Researcher: The target is an archaeal protein containing a PadR transcription regulator N-terminal domain, and the sequence may cover just one domain. The binder is a nanobody, numbered sequentially rather than by an antibody scheme.

Target sequence: MVAEHPLANGISVRAFRTGFLKLAILQLVGARPMHGYAIMKEIERLTTSGWRPSPGSIYPTLQELVDSGLLSSRPEGRKQVYEITPLGERVLADALEHTRRGIVSLQKLLDYRPE

Starting nanobody: EVQLVESGGGVVQPGGSLRLSCAASGFTIDTFAMSWVRQAPGKGPEWVSSIFPKDGETMYADSVKGRFTISRDNSKNTLYLQMNSLRPEDTALYYCAKDDYIFLSLERSSQGTLVTVSS

Modelled complex:
């Protein structure tokens, strides 16, 4: 077993990617109801020039969002359609506001100069 | 740092009522979205209700609308869930959660309080 130390693996990239994936799913599904495959395709397009999510993380993440009440799902033919809930809309709005403020703070940190 | 302590669970007959409490410390309860979540035996977690910061807007899962009421008392830094017209399917471990906007998760920070609805 390899030791798991945050500094040995850098800042926890998995935690960061998990948060981004959830936000991306909520943003996309908030625009319109979507099948799981369509959500996966759109997230891949959003990240084609940068970070890409693992295909194996999308469905567990969708289930977590449903269990948390942020999304609902219903069958449509042989597929599941995901739809944002009123709770999800409110959480998304708040999360986007916090993210915008965090980006400003992160930019200040990246620009920090000693003395 | 952040601590949440639930209480008020117990055994009650169908149609009965219970009031759950969640005492918060380490943060001011009206500055974060607060939620009740439940987990029935053999099932995953299920969101029950939320109350939002400042305006106090409340939201409920369809399965509990009209029967449960979320509220908070900012002077006591305490969250409440009034549960009326209880049904056997409400049997679950109930816990409160502080919303972590960055991770969008309903993090469990304590053991919760058990509600059993049975004859």
């Amino acid at each position: 077993m390899v030791a798991e130390h945050p500094l040995a693996n850098g800042i926890s990239v998995r935690a960061f990617r998990t948060g981004f994936l959830k936000l991306a799913i909520l943003q996309l599904v908030g625009a319109r109801p979507m099948h799981g495959y369509a959500i996966m395709k759109e997230i891949e397009r959003l990240t084609t020039s940068g970070w890409r999510p693992s295909p194996g993380s999308i469905y567990p993440t969708l289930q977590e969002l449903v269990d948390s009440g942020l999304l609902s799902s219903r069958p449509e033919g042989r597929k599941q359609v995901y739809e944002i809930t009123p709770l999800g809309e409110r959480v998304l709005a708040d999360a986007l506001e916090h993210t915008r403020r965090g980006i400003v703070s992160l930019q200040k940190l990246l620009d920090y100069r000693p003395e | 740092e952040v601590q949440l302590v639930e209480s008020g669970g117990g055994v009650v007959q169908p149609g009965g009522s219970l009031r759950l409490s969640c005492a918060a410390s380490g943060f001011t309860i009206d500055t974060f979205a607060m939620s009740w979540v439940r987990q029935a035996p053999g099932k995953g977690p299920e969101w029950v209700s939320s109350i939002f910061p400042k305006d106090g807007e409340t939201m409920y899962a369809d399965s509990v609308k009209g029967r449960f009421t979320i509220s908070r008392d900012n002077s006591k830094n305490t969250l409440y869930l009034q549960m009326n017209s209880l049904r056997p399917e409400d049997t679950a471990l109930y816990y409160c959660a502080k919303d972590d906007y960055i991770f969008l998760s309903l993090e469990r920070s304590s053991q919760g309080t058990l509600v059993t609805v049975s004859s």

What is the site like?

Modeller: It is mostly helical. The target's Leu87 and Val91 offer a hydrophobic surface, while Lys22, Glu64, Asp67, Ser68, Arg90, Asp94 and His98 supply polar and charged groups. Every structure and binding effect we discuss is computed rather than measured. Each mutant is made from, and compared with, the best design so far, called the reference.

Researcher: Does phenylalanine 103 to glycine reduce binding to the target?

Modeller: Yes, it reduces predicted binding. The binder's Phe103 only grazes the target's Lys22, and the mutant cannot be placed reliably. So light a contact hardly explains the loss, though glycine may loosen the loop.

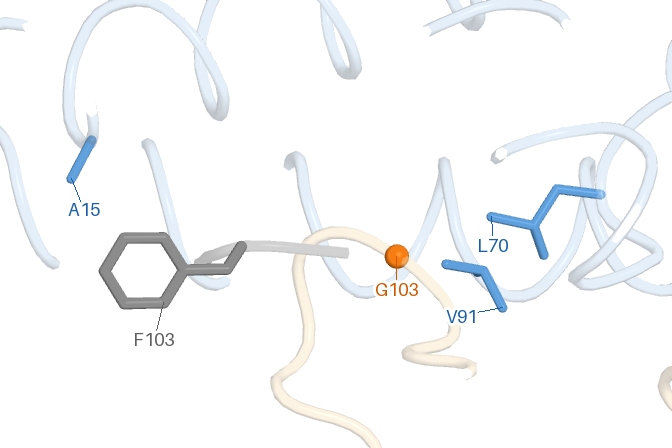
Phenylalanine 103 to glycine, overlaid on the reference pose near target Ala15, Leu70 and Val91, with the old side chain gray, the new residue orange and target residues blue. These views use one predicted model apiece and draw its polar contacts as dashes; the text follows the consensus of the predictions, so the two can differ.

Researcher: Does phenylalanine 52 to isoleucine leave binding unchanged?

Modeller: No, predicted binding falls sharply. The binder's Phe52 lies against the target's Leu87, Arg90 and Val91, and with isoleucine no convincing complex emerges. Both residues are hydrophobic, so the broad, flat shape of the ring probably matters.

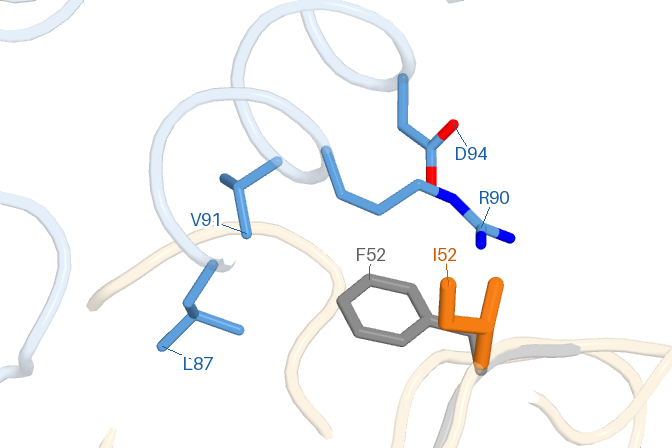
Phenylalanine 52 to isoleucine, overlaid on the reference pose, with target Leu87, Arg90, Val91 and Asp94.

Researcher: Rate serine 50 to glutamine together with proline 53 to alanine: helps, hurts, or neutral?

Modeller: It hurts, in the prediction. The binder's Ser50 brushes target Leu87, and its Pro53 brushes target Arg90; the mutant's arrangement is uncertain. Glutamine may crowd the interface, or alanine may relax the loop, but their effects cannot be separated.

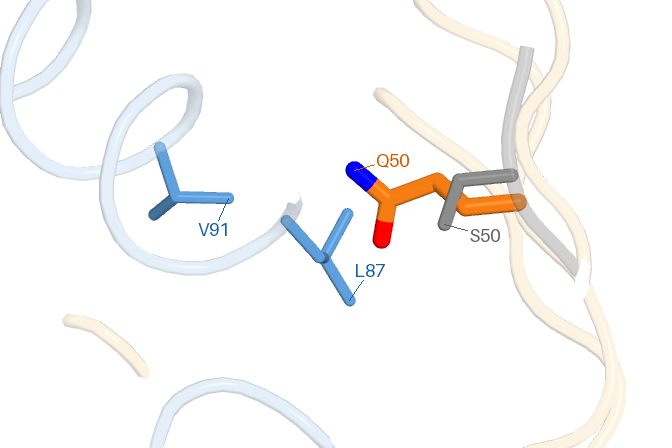
Serine 50 to glutamine, with target Leu87 and Val91.

Researcher: Does phenylalanine 52 to tyrosine, with tyrosine 101 to serine, reduce binding?

Modeller: Yes, the predicted loss is large. The pair adds a hydroxyl to the ring facing the target's hydrophobic patch and removes the ring resting on target His98. No dependable pose results. Burying a hydroxyl without a partner could be costly, but either replacement may be responsible.

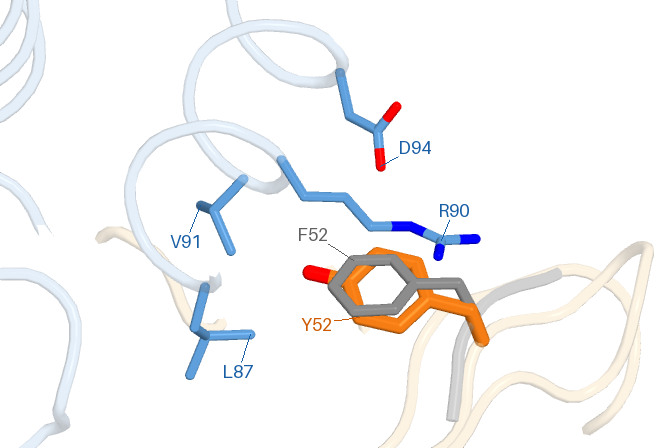
Phenylalanine 52 to tyrosine, with target Leu87, Arg90, Val91 and Asp94.

Researcher: Does leucine 106 to tyrosine leave binding unchanged?

Modeller: Yes, predicted binding is about the same. Both side chains rest against the target's Ser68, which suggests there is room for a ring. The starting design remains the reference.

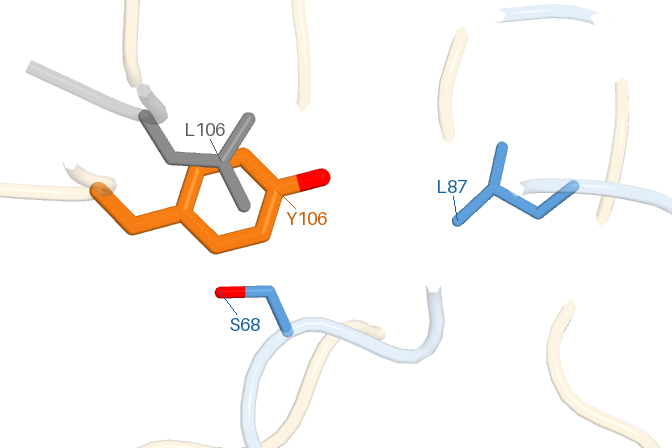
Leucine 106 to tyrosine, with target Ser68 and Leu87.

Researcher: And leucine 106 to glycine: helps, hurts, or neutral?

Modeller: It is predicted to hurt. Glycine removes the side chain that meets target Ser68, and the binder's placement becomes unclear. Since tyrosine is tolerated, the position seems to need some bulk, or a less flexible backbone than glycine gives.

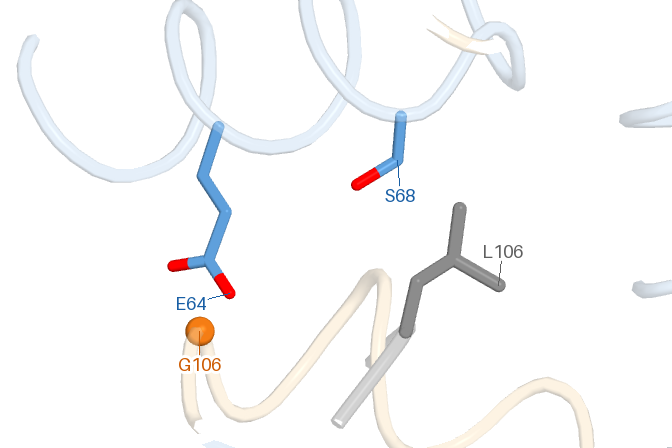
Leucine 106 to glycine, overlaid on the reference pose, with target Glu64 and Ser68.

Researcher: Does phenylalanine 52 to lysine weaken binding?

Modeller: Yes, modelled binding is far weaker. The ring covering target Leu87, Arg90 and Val91 is gone, and no trustworthy pose remains. Lysine would put a positive charge beside an arginine and two hydrophobic residues, probably a poor match for all of them.

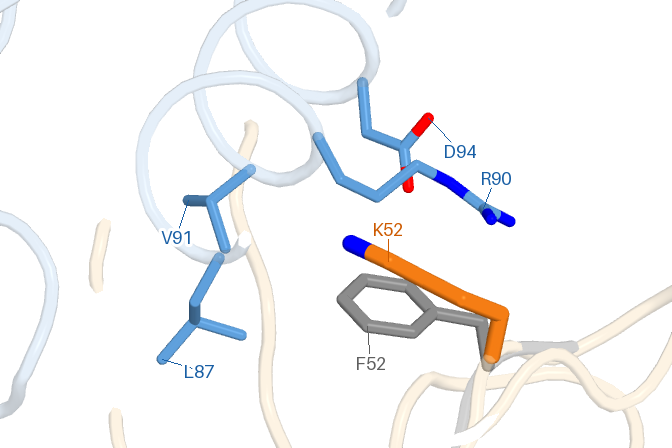
Phenylalanine 52 to lysine, overlaid on the reference pose, with target Leu87, Arg90, Val91 and Asp94.

Researcher: Does binding stay the same with phenylalanine 52 to glutamate plus aspartate 99 to phenylalanine?

Modeller: No, computed binding goes down. The binder's Asp99 has no stable target contact to lose, whereas its Phe52 does. Glutamate could in principle pair with target Arg90, but the complex is too uncertain to show that. Losing the ring is a plausible cause, although the second replacement may contribute in either direction.

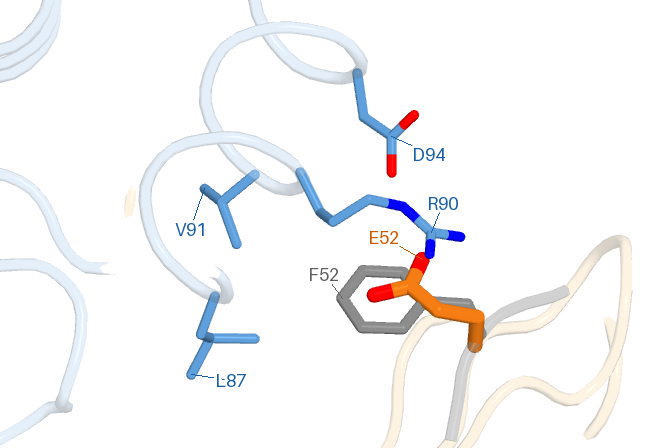
Phenylalanine 52 to glutamate, with target Leu87, Arg90, Val91 and Asp94.

Researcher: How would you rate tyrosine 101 to phenylalanine?

Modeller: Roughly neutral, as predicted binding barely moves. The binder's Tyr101 leans on target His98, while phenylalanine only skims target Val91 and Ala95. A backbone hydrogen bond between binder Trp47 and target Asp67 also disappears, so neither that bond nor the hydroxyl looks essential. The reference is unchanged.

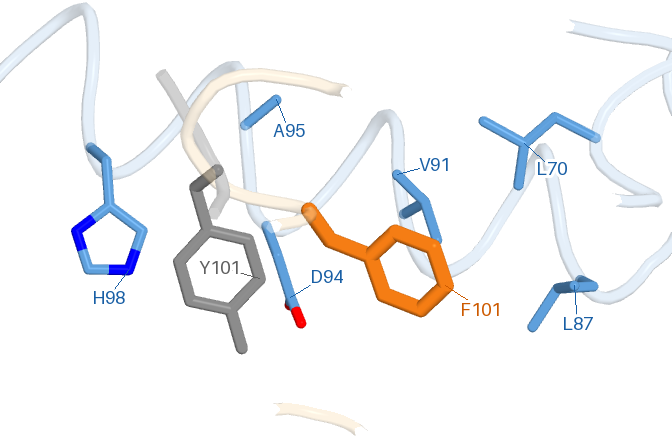
Tyrosine 101 to phenylalanine, with target residues including Val91, Asp94, Ala95 and His98.

Researcher: Does phenylalanine 103 to leucine, combined with leucine 104 to valine, reduce binding?

Modeller: Yes, it is expected to. In the reference, binder Leu104 sits against target Lys22, which Phe103 touches lightly. The mutant has no well-defined pose. The shorter, branched valine may fit less well, but this pair does not isolate it.

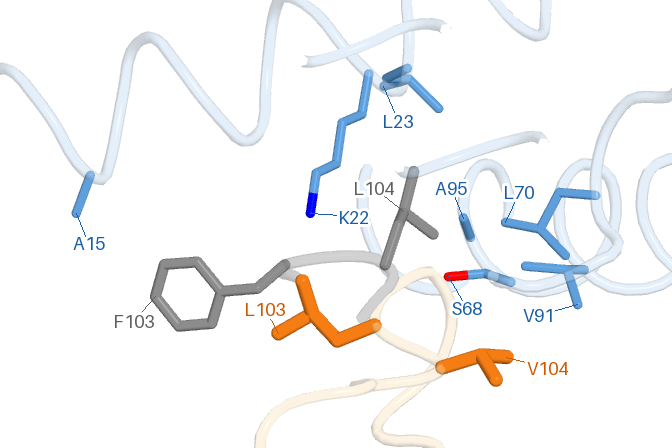
Phenylalanine 103 to leucine and leucine 104 to valine, overlaid on the reference pose, with target residues including Ala15, Lys22 and Leu23.

Researcher: Does alanine 33 to leucine leave binding unchanged?

Modeller: No, predicted binding goes up, and this mutant becomes the reference. The binder's Ala33 has no lasting target contact, while leucine just reaches target Val91. Elsewhere, binder Pro45, Tyr101 and Leu104 gain contacts with target Asp67, Val91 and Leu26, respectively. The larger side chain may fill space beside the hydrophobic patch and subtly reseat the binder.

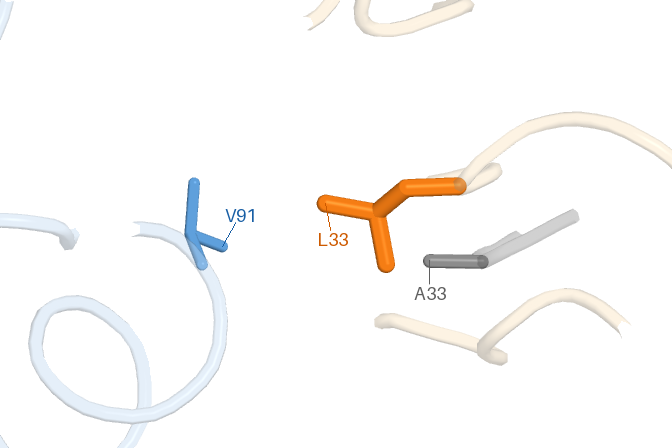
Alanine 33 to leucine, with target Val91.

Researcher: With Leu33 carried forward, rate tyrosine 101 to lysine.

Modeller: About neutral in the prediction, so it is not kept. The binder's Tyr101 now meets target Val91, Asp94, Ala95 and His98, and hydrogen bonds to Asp94. Lysine holds none of these, and binder Leu104 leaves target Leu26. A new hydrogen bond from binder Ser105 to target Lys22 may compensate. Evidently a well-connected residue can still be replaceable.

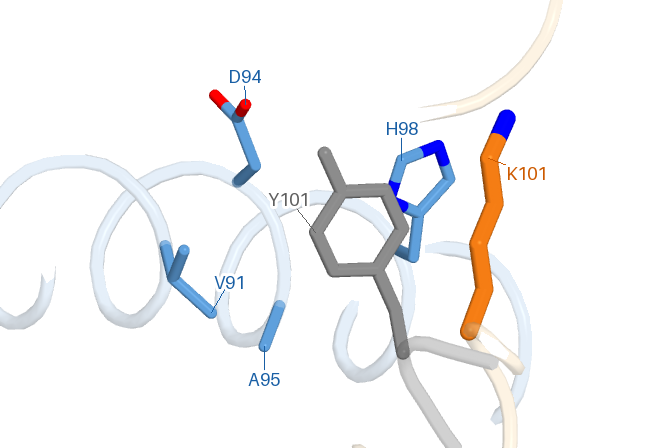
Tyrosine 101 to lysine, with target Val91, Asp94, Ala95 and His98.

Researcher: Does phenylalanine 103 to glycine, together with leucine 106 to tyrosine, reduce binding?

Modeller: No, it increases predicted binding, and both replacements enter the reference. Glycine gives up the contact that Phe103 now makes with target Ala15, while Tyr106 reaches target Glu64 as well as Ser68. Binder Ile102 takes over from Tyr101 against target His98, and binder Leu104 shifts from target Leu26 to Gly19.

In the starting design, the glycine alone is unfavorable and the tyrosine alone neutral. Perhaps a more flexible loop lets the tyrosine settle, or Leu33 changes what the loop needs. Neither replacement can take the credit alone.

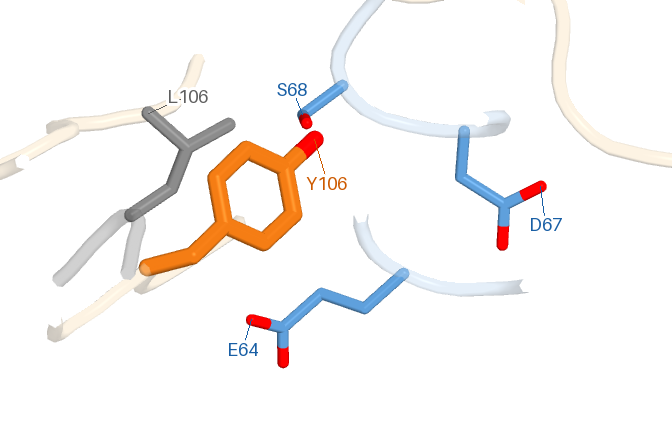
Leucine 106 to tyrosine, with target Glu64, Asp67 and Ser68.

Researcher: Is binding unchanged by isoleucine 29 to leucine with tyrosine 106 to phenylalanine?

Modeller: No, modelled binding drops. Binder position 29 makes no persistent target contact either way. Phe106 keeps target Ser68 but loses Glu64, and binder Ile102 and Leu104 come away from target His98 and Gly19, respectively. The tyrosine hydroxyl may suit this polar edge, though an indirect effect of Leu29 cannot be excluded.

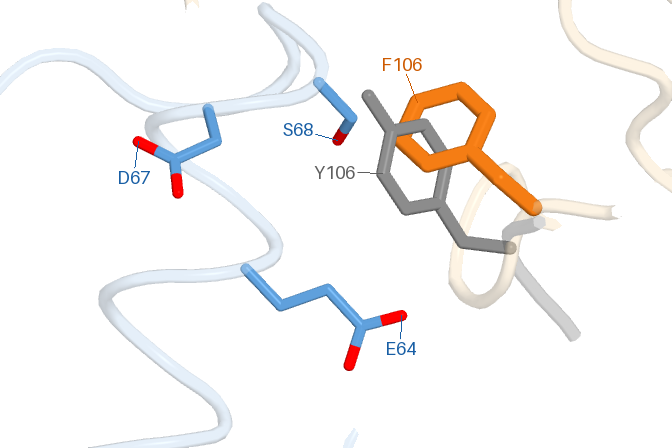
Tyrosine 106 to phenylalanine, with target Glu64, Asp67 and Ser68.

Researcher: Rate tyrosine 106 to glutamate: helps, hurts, or neutral?

Modeller: It hurts predicted binding. Where tyrosine lies along target Glu64 and Ser68, glutamate only grazes Ser68, and a gained contact between binder Met59 and target Arg90 does not make up the difference. The likely costs are lost packing and a negative charge near the target's Glu64 and Asp67.

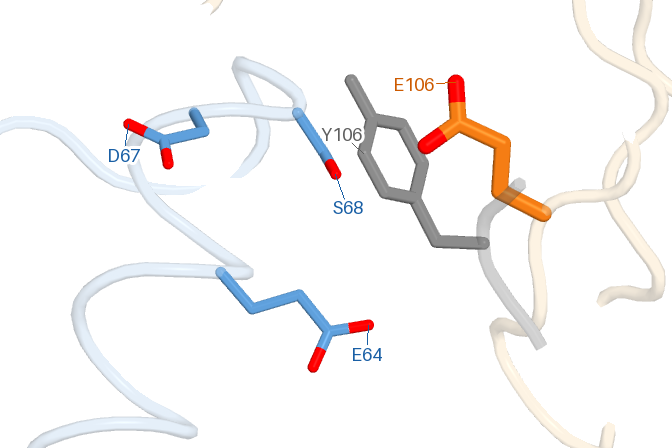
Tyrosine 106 to glutamate, with target Glu64, Asp67 and Ser68.

Researcher: Does phenylalanine 32 to leucine reduce binding?

Modeller: No, predicted binding holds at about the same level. Neither side chain engages the target consistently, which probably explains the tolerance. The reference keeps Phe32.

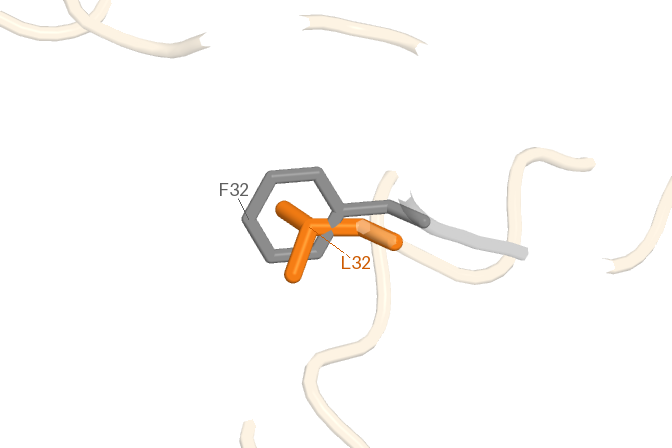
Phenylalanine 32 to leucine, with no target residue near enough to be drawn.

Researcher: Does proline 53 to leucine leave binding unchanged?

Modeller: No, computed binding rises, and Leu53 joins the reference. Neither residue is in steady contact with the target here, so direct contacts do not explain the gain. Elsewhere, binder Phe32 now meets target Val91, and binder Leu104 meets target Leu23. Binder Tyr101 returns to target His98 in place of Ile102, giving up its contact with target Val91 and its hydrogen bond to Asp94. Removing proline's backbone constraint may let the neighboring loops adjust.

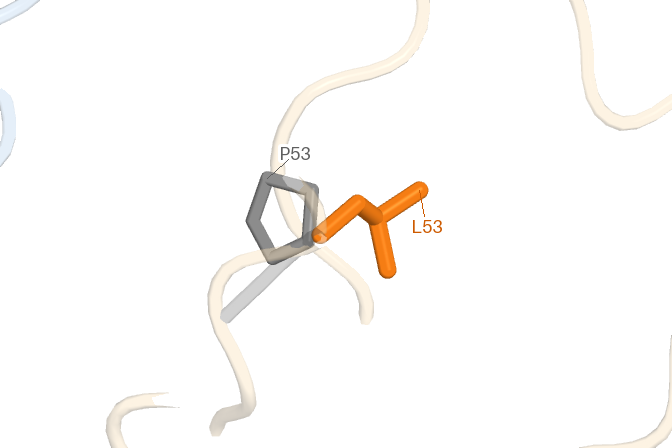
Proline 53 to leucine, with no target residue close enough to appear.

Researcher: Which design is best overall?

Modeller: The current reference, which is predicted to bind far better than the start and has a confidently modelled interface. It carries alanine 33 to leucine, proline 53 to leucine, phenylalanine 103 to glycine and leucine 106 to tyrosine.

Its sequence is: EVQLVESGGGVVQPGGSLRLSCAASGFTIDTFLMSWVRQAPGKGPEWVSSIFLKDGETMYADSVKGRFTISRDNSKNTLYLQMNSLRPEDTALYYCAKDDYIGLSYERSSQGTLVTVSS

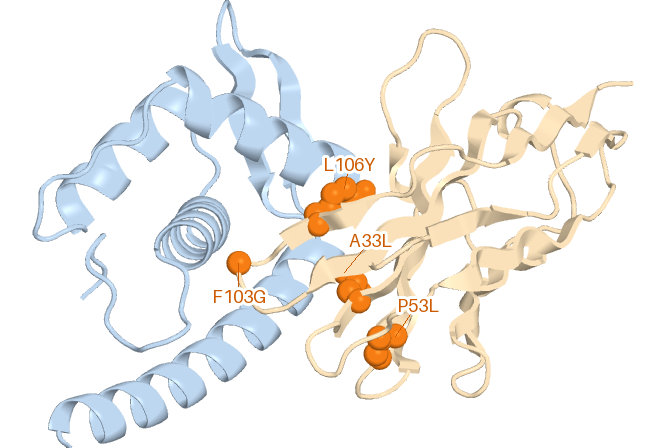
The whole final complex, with the target pale blue, the binder pale orange and side chains that differ from the start as orange spheres.

Researcher: So what does this target want from a binder?

Modeller: The predictions favor phenylalanine at binder position 52, covering the target's Leu87, Arg90 and Val91. The binder's Trp47, Ser50 and Met59 also gather around target Leu87, and its Asp55 and Glu57 form salt bridges with target Arg90. None of these supporting residues is replaced on its own, so their importance is inferred from the structure.

Along the target's Glu64 and Ser68, the favored residue is a large, uncharged one at binder position 106, with tyrosine doing best in the company of Gly103 and Leu33. Binder Leu104 supplies hydrophobic contact with target Lys22, Leu23 and Ala95, plus a backbone hydrogen bond to Lys22. Leucine is also favored at binder positions 33 and 53, apparently for largely indirect reasons, while positions 32 and 101 tolerate the single replacements tried.

The predictions argue against trading the binder's Phe52 for a branched or charged side chain, against glycine or glutamate at 106, and against introducing Gly103 alone into the starting design.